# Fitting a minibinder to a helical face of a response regulator

How does a small protein grip a surface that is partly greasy and partly polar? Hydrophobic side chains favor burial, while lysine, asparagine and threonine need partners to replace the water they lose. That was the problem posed by a helical site on our target, a response regulator from Cyanophyceae. Every structure and outcome here was predicted by computation, and none was checked at the bench.

The target sequence: MSKKRILVIDDEKNLCTVIKACLENIGSWQVLVAQSGSEGLAVAKSEHPDAILLDVMMPDINGMLLFQRLQENLTTNNIPVILLTAKVQTVDLKEFSQLSIAGVISKPFDPLRLSELVANTLGWQF

The starting minibinder, 65 residues long: PSLEEEYEREEDALEREFVEALRRKQEENGGSLSRRDMAEAIIRFMYELYLLEQEFKRRWRAAQQ

Co-folded model of the target and the binder:
């Protein structure tokens, strides 16, 4: 049975390293990492991941704008996206609920529980 | 190399050590990796990153004299 593939888009290198280790070793998933919005968009289009974890606060592009670009492309518009956000209050809950976002995970999070949170959000067997 | 370049190189080395530590433990355990092993590796990695950052800050302040 082929493993799920997750793309993590976050500019914090050390966090990506920890997330990748946890998702690979606890979740048993394949993990791709992008450290910028532009890299993330390119990888999503070429690698066709089964899900995306997307940081909202990146220096090159707002994560919400990146999400909109993913939704506008036929090759990526069906990929479920989970937002990683430092503060829920910086996200407009009304606007958020009108978007096709699979879920939100608040920073800071316990990386040892991340695979469980992702699986529960996406309805994946864990 | 600049202090920033040296810091980045040391940071990359700590990342490789973290990944290798997990791989080695997984091999020792027959392909599995416990949550305890993950937690210990993460805590060590975070602590070493903290020490590296403190050393970088100390050297940066000294270079401003």
């Amino acid at each position: 049975m082929s493993k799920k593939r997750i793309l993590v888009i976050d500019d914090e290198k050390n966090l990506c390293t920890v997330i990748k280790a946890c998702l690979e070793n606890i979740g048993s998933w394949q993990v791709l990492v992008a450290q910028s919005g532009s890299e993330g968009l390119a990888v999503a289009k070429s690698e066709h991941p089964d899900a995306i974890l997307l940081d909202v606060m990146m220096p090159d592009i707002n994560g919400m704008l990146l999400f909109q670009r993913l939704q506008e492309n036929l090759t990526t518009n069906n990929i479920p996206v989970i937002l990683l956000t430092a503060k829920v209050q910086t996200v407009d809950l009304k606007e958020f609920s009108q978007l096709s976002i699979a879920g939100v995970i608040s920073k800071p999070f316990d990386p040892l529980r991340l695979s469980e949170l992702v699986a529960n959000t996406l309805g994946w067997q864990f | 190399p600049s202090l920033e370049e040296e810091y980045e190189r040391e940071e990359d080395a700590l990342e490789r050590e973290f990944v290798e530590a997990l791989r080695r433990k997984q091999e020792e355990n027959g392909g599995s990796l416990s949550r305890r092993d993950m937690a210990e590796a993460i805590i060590r990695f975070m602590y070493e990153l903290y020490l590296l950052e403190q050393e970088f800050k100390r050297r940066w302040r000294a270079a401003q004299q």

The binder presented two helices joined by a loop. Its E11, D12 and E15 met the target's polar patch of K13, N14 and T17, with binder F45 and L49 also against N14. Binder F18, M38 and I42 covered a more hydrophobic stretch formed by target V18, A21, C22 and I26, while binder L33 and R35 reached target N25 and L112, respectively.

Each round made substitutions in the current lead, the best binder so far, and was judged against it. Only improvements were carried forward.

## The second helix and the polar patch

The opening round made Y50S, likely a better binder than the starting design. Neither tyrosine nor serine kept a steady hold on the target, so the contacts did not explain the gain. This variant became the current lead.

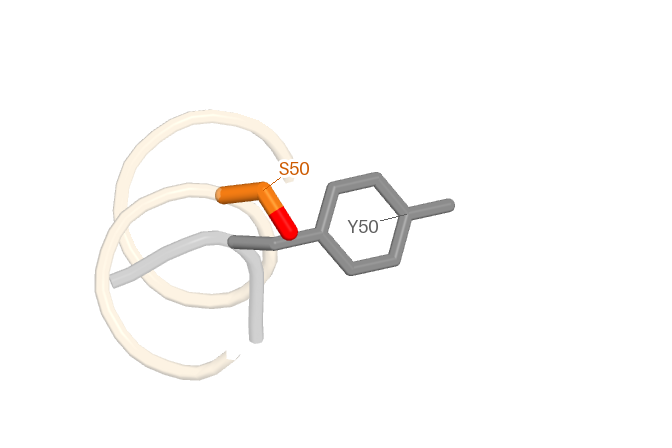
Y50S, with the old side chain gray and the new one orange; target residues, blue in these close-ups, are too distant to appear here. In every panel, a dashed line is a polar contact in that particular model; the text follows the consensus of the predictions, so the two can differ.

In the modelled complex, the D12N variant bound about as favorably as the current lead. A salt bridge to target K13 became a hydrogen bond, suggesting that a neutral polar partner could serve here. The lead kept D12.

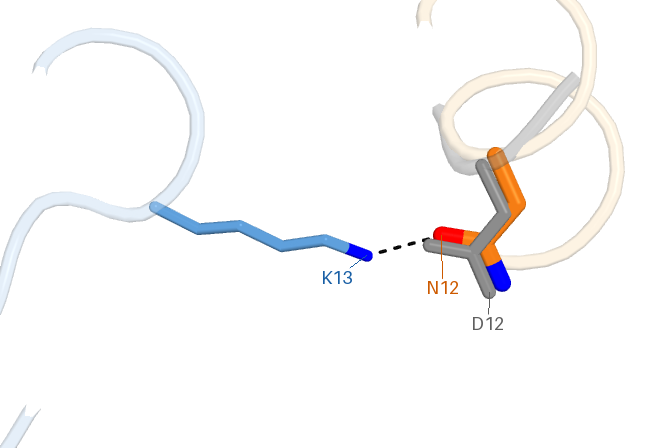
D12N beside target K13.

With E11Y, affinity was expected to decrease. The glutamate had rested against target N14 and hydrogen-bonded to it. Tyrosine lay against target K13 and N14, bonding to their backbone and to T17. However, binder E15 lost its salt bridge to K13, and binder I42 lost contact with target L112. Accommodating the ring may have cost more than its new bonds returned.

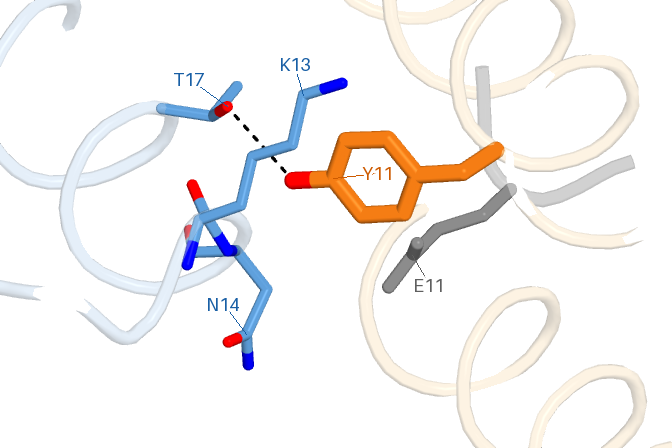
E11Y with target K13, N14 and T17.

## The hydrophobic stretch and the loop

Predicted binding after I42W was sharply reduced. Isoleucine had nestled against target V18 and L112, whereas the tryptophan variant could not be placed reliably on the target. The indole was probably too large for the space.

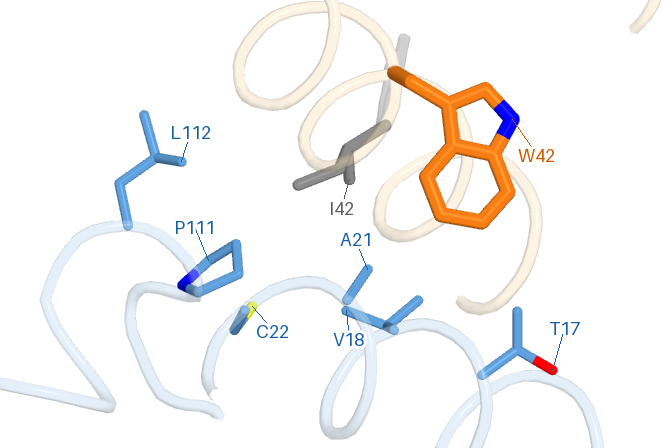
I42W among target V18, A21, C22 and L112.

L33D likely made a poorer binder than the current lead. The loop leucine had leaned on target N25, and aspartate found no lasting partner. Binder R35 also lost its bond to the target's L112 backbone, and binder M38 left target A21 and C22. New contacts from binder A39 and I42 apparently did not compensate.

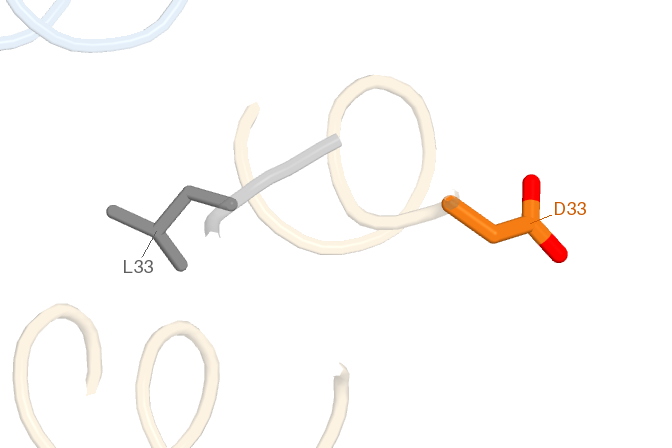
L33D, with the old binder laid onto the new pose and no target residue near enough to draw.

In simulations, the M38L variant was predicted to bind more favorably than the current lead. Methionine, on the second helix, had touched target A21, C22 and N25. Leucine settled against C22, I26 and L112, a more uniformly hydrophobic setting that plausibly suited its branched shape. Binder Q26 gained a hydrogen bond to target N25, although binder I42 gave up L112. M38L joined Y50S in the lead.

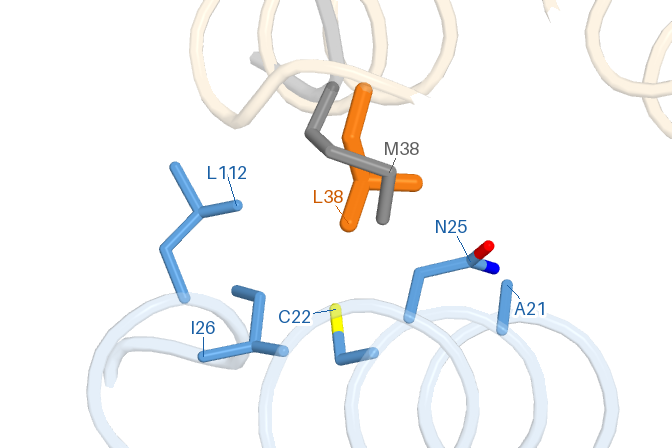
M38L with target A21, C22, N25, I26 and L112.

## Along the two helices

With E20A, affinity was expected to stay put. Neither residue at this first-helix position engaged the target steadily, and the substitution was not kept.

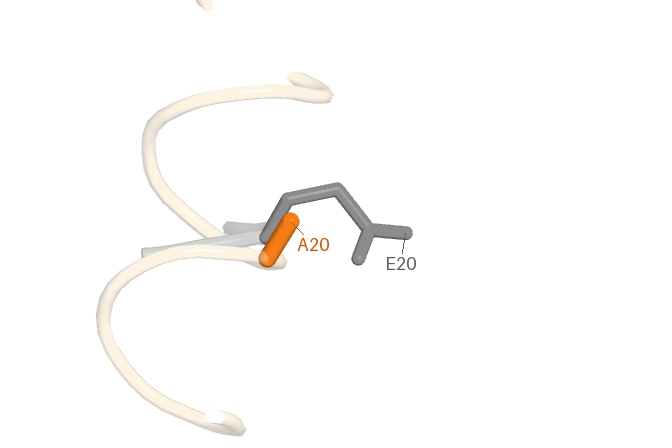
E20A, with no target residue close enough to show.

Modelled binding after E15M/F45R was greatly reduced. Binder E15 had supplied a salt bridge to target K13 and a hydrogen bond to T17, while F45 had covered target N14 and V18. The variant had no dependable bound arrangement. Losing the carboxylate or putting a charge beside V18 could each have hurt, but this round could not separate them.

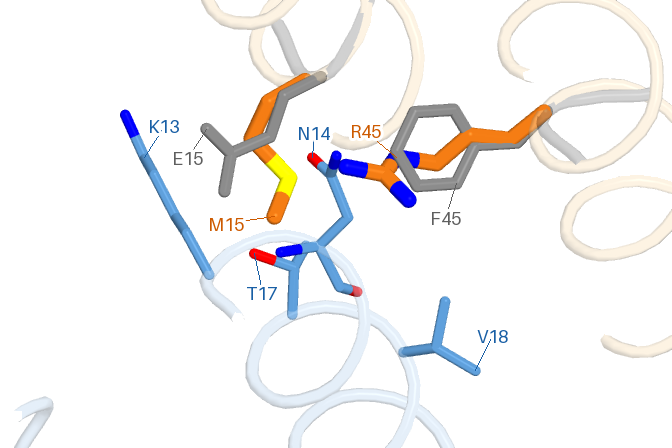
E15M/F45R laid onto the earlier design's pose, with target K13, N14, T17 and V18.

R35M gave what was predicted to be a weaker binder than the current lead. Arginine, early in the second helix, had only grazed target I26, L112 and R113, and methionine sat more firmly against I26 and L112. The contacts therefore did not account for the loss.

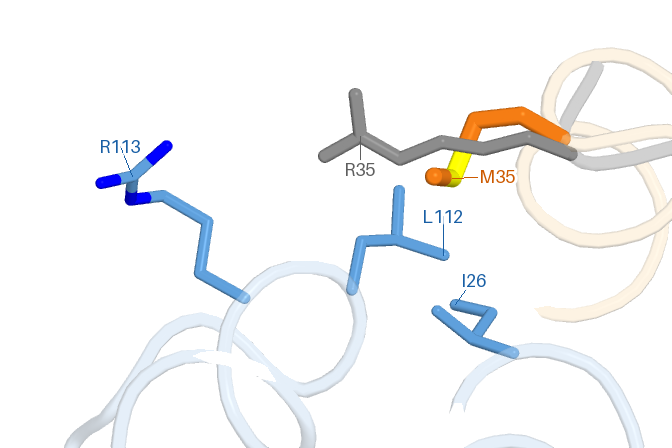
R35M near target I26, L112 and R113.

In the computed complex, the M46Y variant bound about as well as the current lead. Methionine had brushed target V18, and tyrosine only skimmed L15 and V18, perhaps too lightly to matter. M46 stayed.

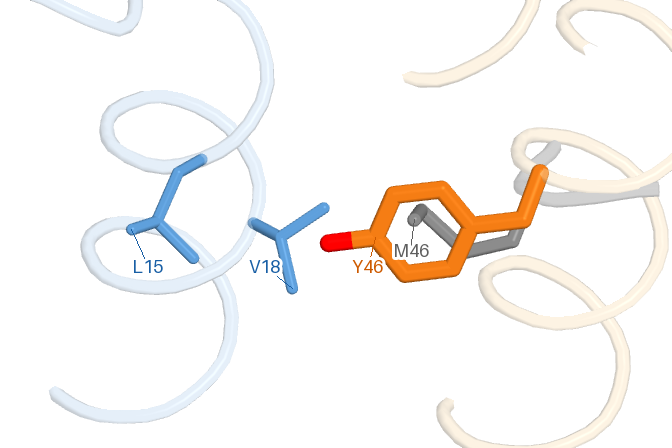
M46Y near target L15 and V18.

With F45L, affinity was predicted to fall steeply. Phenylalanine had lain across target N14 and V18, and with leucine the binder's placement became uncertain. Hydrophobicity alone seemed insufficient here, without the reach or flat face of a ring.

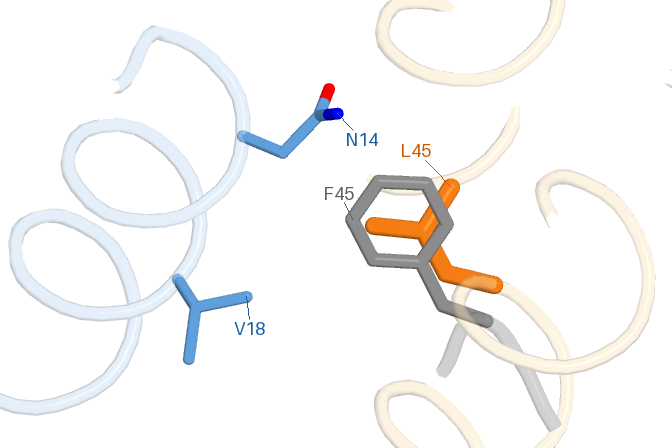
F45L with target N14 and V18.

Binding after E15V/R35E was, by prediction, much reduced. Valine could not reproduce E15's salt bridge to target K13 or its hydrogen bond to T17, and made only glancing contact with N14 and T17. Glutamate at binder position 35 reversed the charge while remaining loosely beside target I26 and L112. Either substitution, or both, could have been responsible.

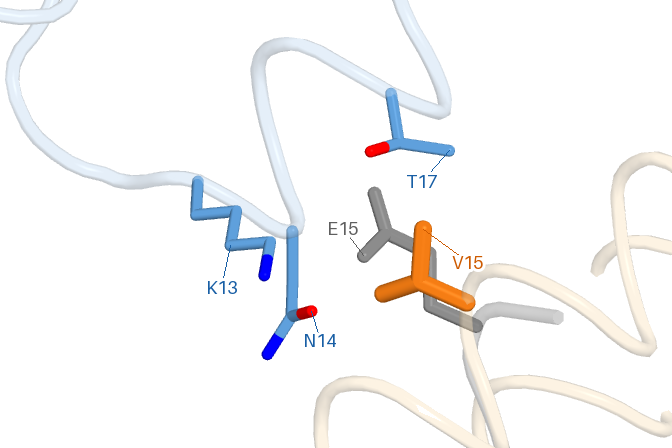
E15V with target K13, N14 and T17.

## The middle of the interface and its L112 edge

F45Y likely made a better binder than the current lead. Like phenylalanine, tyrosine covered target V18, but it also reached T17 and hydrogen-bonded to N14, which the old ring had simply rested against. Binder E11 lost its close packing with N14. A ring tipped with a hydroxyl seemed well suited to this border between greasy and polar surface, and F45Y was carried forward.

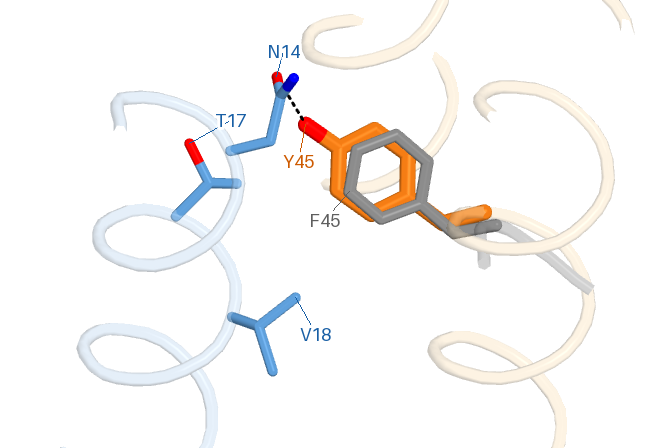
F45Y with target N14, T17 and V18.

In the modelled complex, the L38F/I42Y variant bound far less favorably than the current lead. Binder L38 had fitted against target C22, I26 and L112, and I42 against V18. With both enlarged, no convincing complex emerged. Crowding was a reasonable inference, echoing I42W, though neither substitution could be blamed alone.

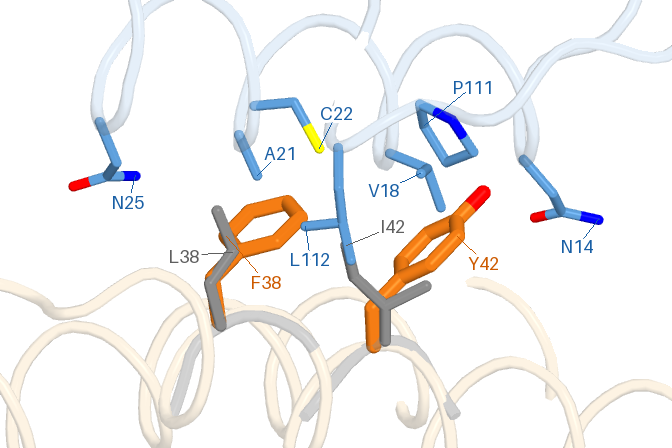
L38F/I42Y laid onto the earlier design's pose, with target residues including V18, A21, C22 and L112.

With F18Y/L38F, affinity was expected to drop sharply. Binder F18 had covered target T17 and A21, and L38 the patch around C22. Again the variant could not be docked with confidence. Suspicion fell on L38F, shared with the previous round, but it was never tried by itself.

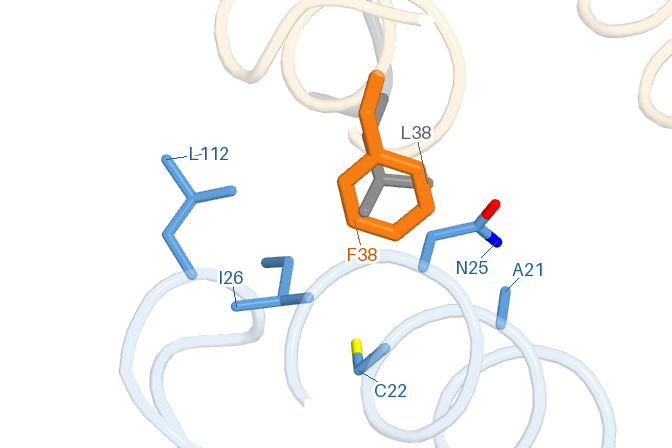
L38F among target A21, C22, N25, I26 and L112.

Computed binding after R35D was reduced. In this lead, arginine touched target I26 and hydrogen-bonded to the backbone of L112, whereas aspartate merely rested against L112. Together with R35M, this suggested a preference for a long, positive hydrogen-bond donor, although that backbone bond was not seen in every lead.

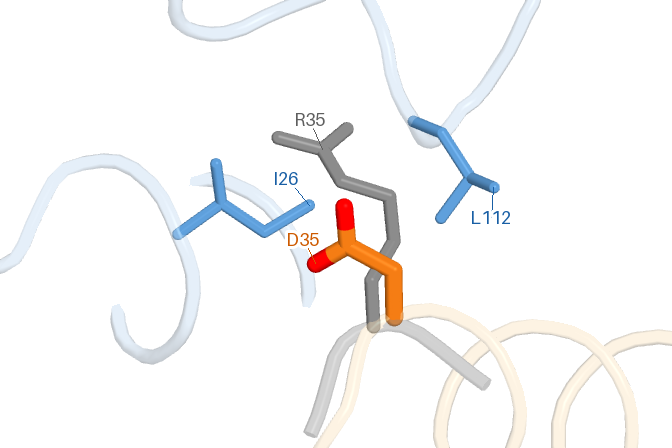
R35D beside target I26 and L112.

## Around target K13 and N14

E11N/L49V likely produced a better binder than the current lead. Both side chains shrank while keeping their roles: asparagine hydrogen-bonded to target N14, and valine sat against it. Binder E8 gained a salt bridge to target K13 as E15 lost its own, and binder Y45 and M46 drew against target N14 and V18, respectively. The shorter pair may have let the helices seat more closely. Both substitutions were kept, with their separate contributions unknown.

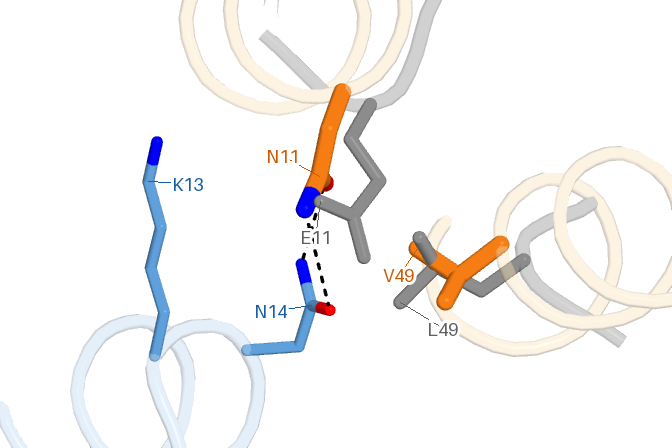
E11N/L49V with target K13 and N14.

In the modelled complex, the N11T/D12W variant bound less favorably than the current lead. Threonine lost the hydrogen bond to target N14, and tryptophan replaced a salt bridge to K13 with simple packing. Binder E15 regained its bridge to K13, but E8's disappeared. The net loss of polar partners probably mattered, and the lead stood.

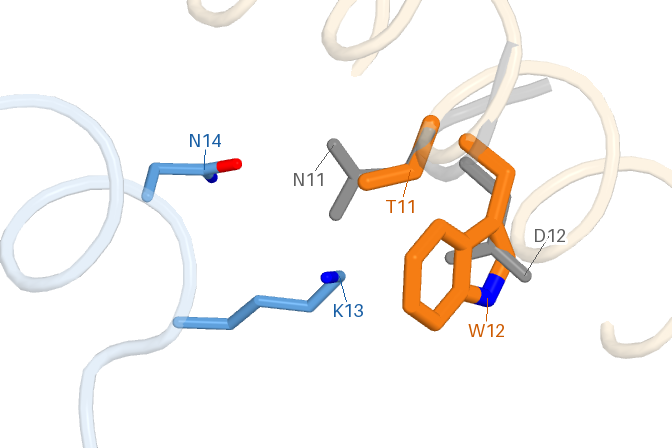
N11T/D12W with target K13 and N14.

## The whole interface

The best design overall carried E11N/M38L/F45Y/L49V/Y50S. It was predicted to bind far better than the start, and its interface was modelled with confidence.

Its sequence: PSLEEEYERENDALEREFVEALRRKQEENGGSLSRRDLAEAIIRYMYEVSLLEQEFKRRWRAAQQ

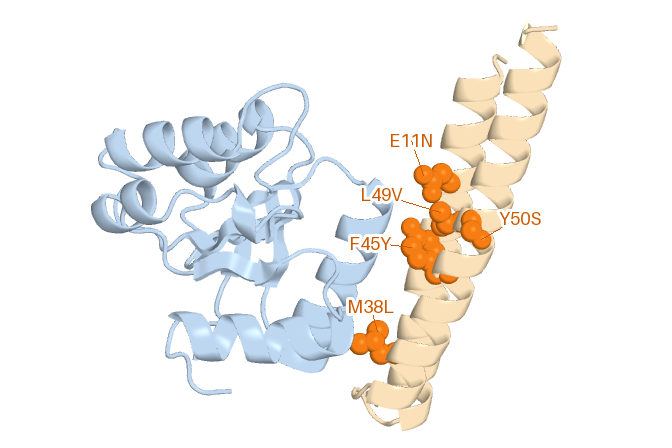
The final complex, with the target pale blue, the binder pale orange and the side chains that differ from the start as orange spheres.

So what did this target want? At the polar patch, the predictions favored acidic partners for target K13, supplied by binder E8 and D12, although asparagine was tolerated at 12. They also favored hydrogen bonds from binder N11 to target N14 and from E15 to T17, with a compact V49 alongside. Binder position 45 called for an aromatic ring, preferably tyrosine, spanning target N14, T17 and V18.

Across the hydrophobic stretch, the predictions favored medium-sized, branched side chains at binder L38 and I42, with F18 retained nearby. At the edge, binder L33 and Q26 met target N25, and R35 reached the L112 backbone. Serine at binder position 50 helped without any steady contact. The changes to avoid, some seen only in pairs, were bulky rings at binder positions 11, 12, 38 and 42, acids at 33 and 35, and giving up E15, R35 or the ring at 45.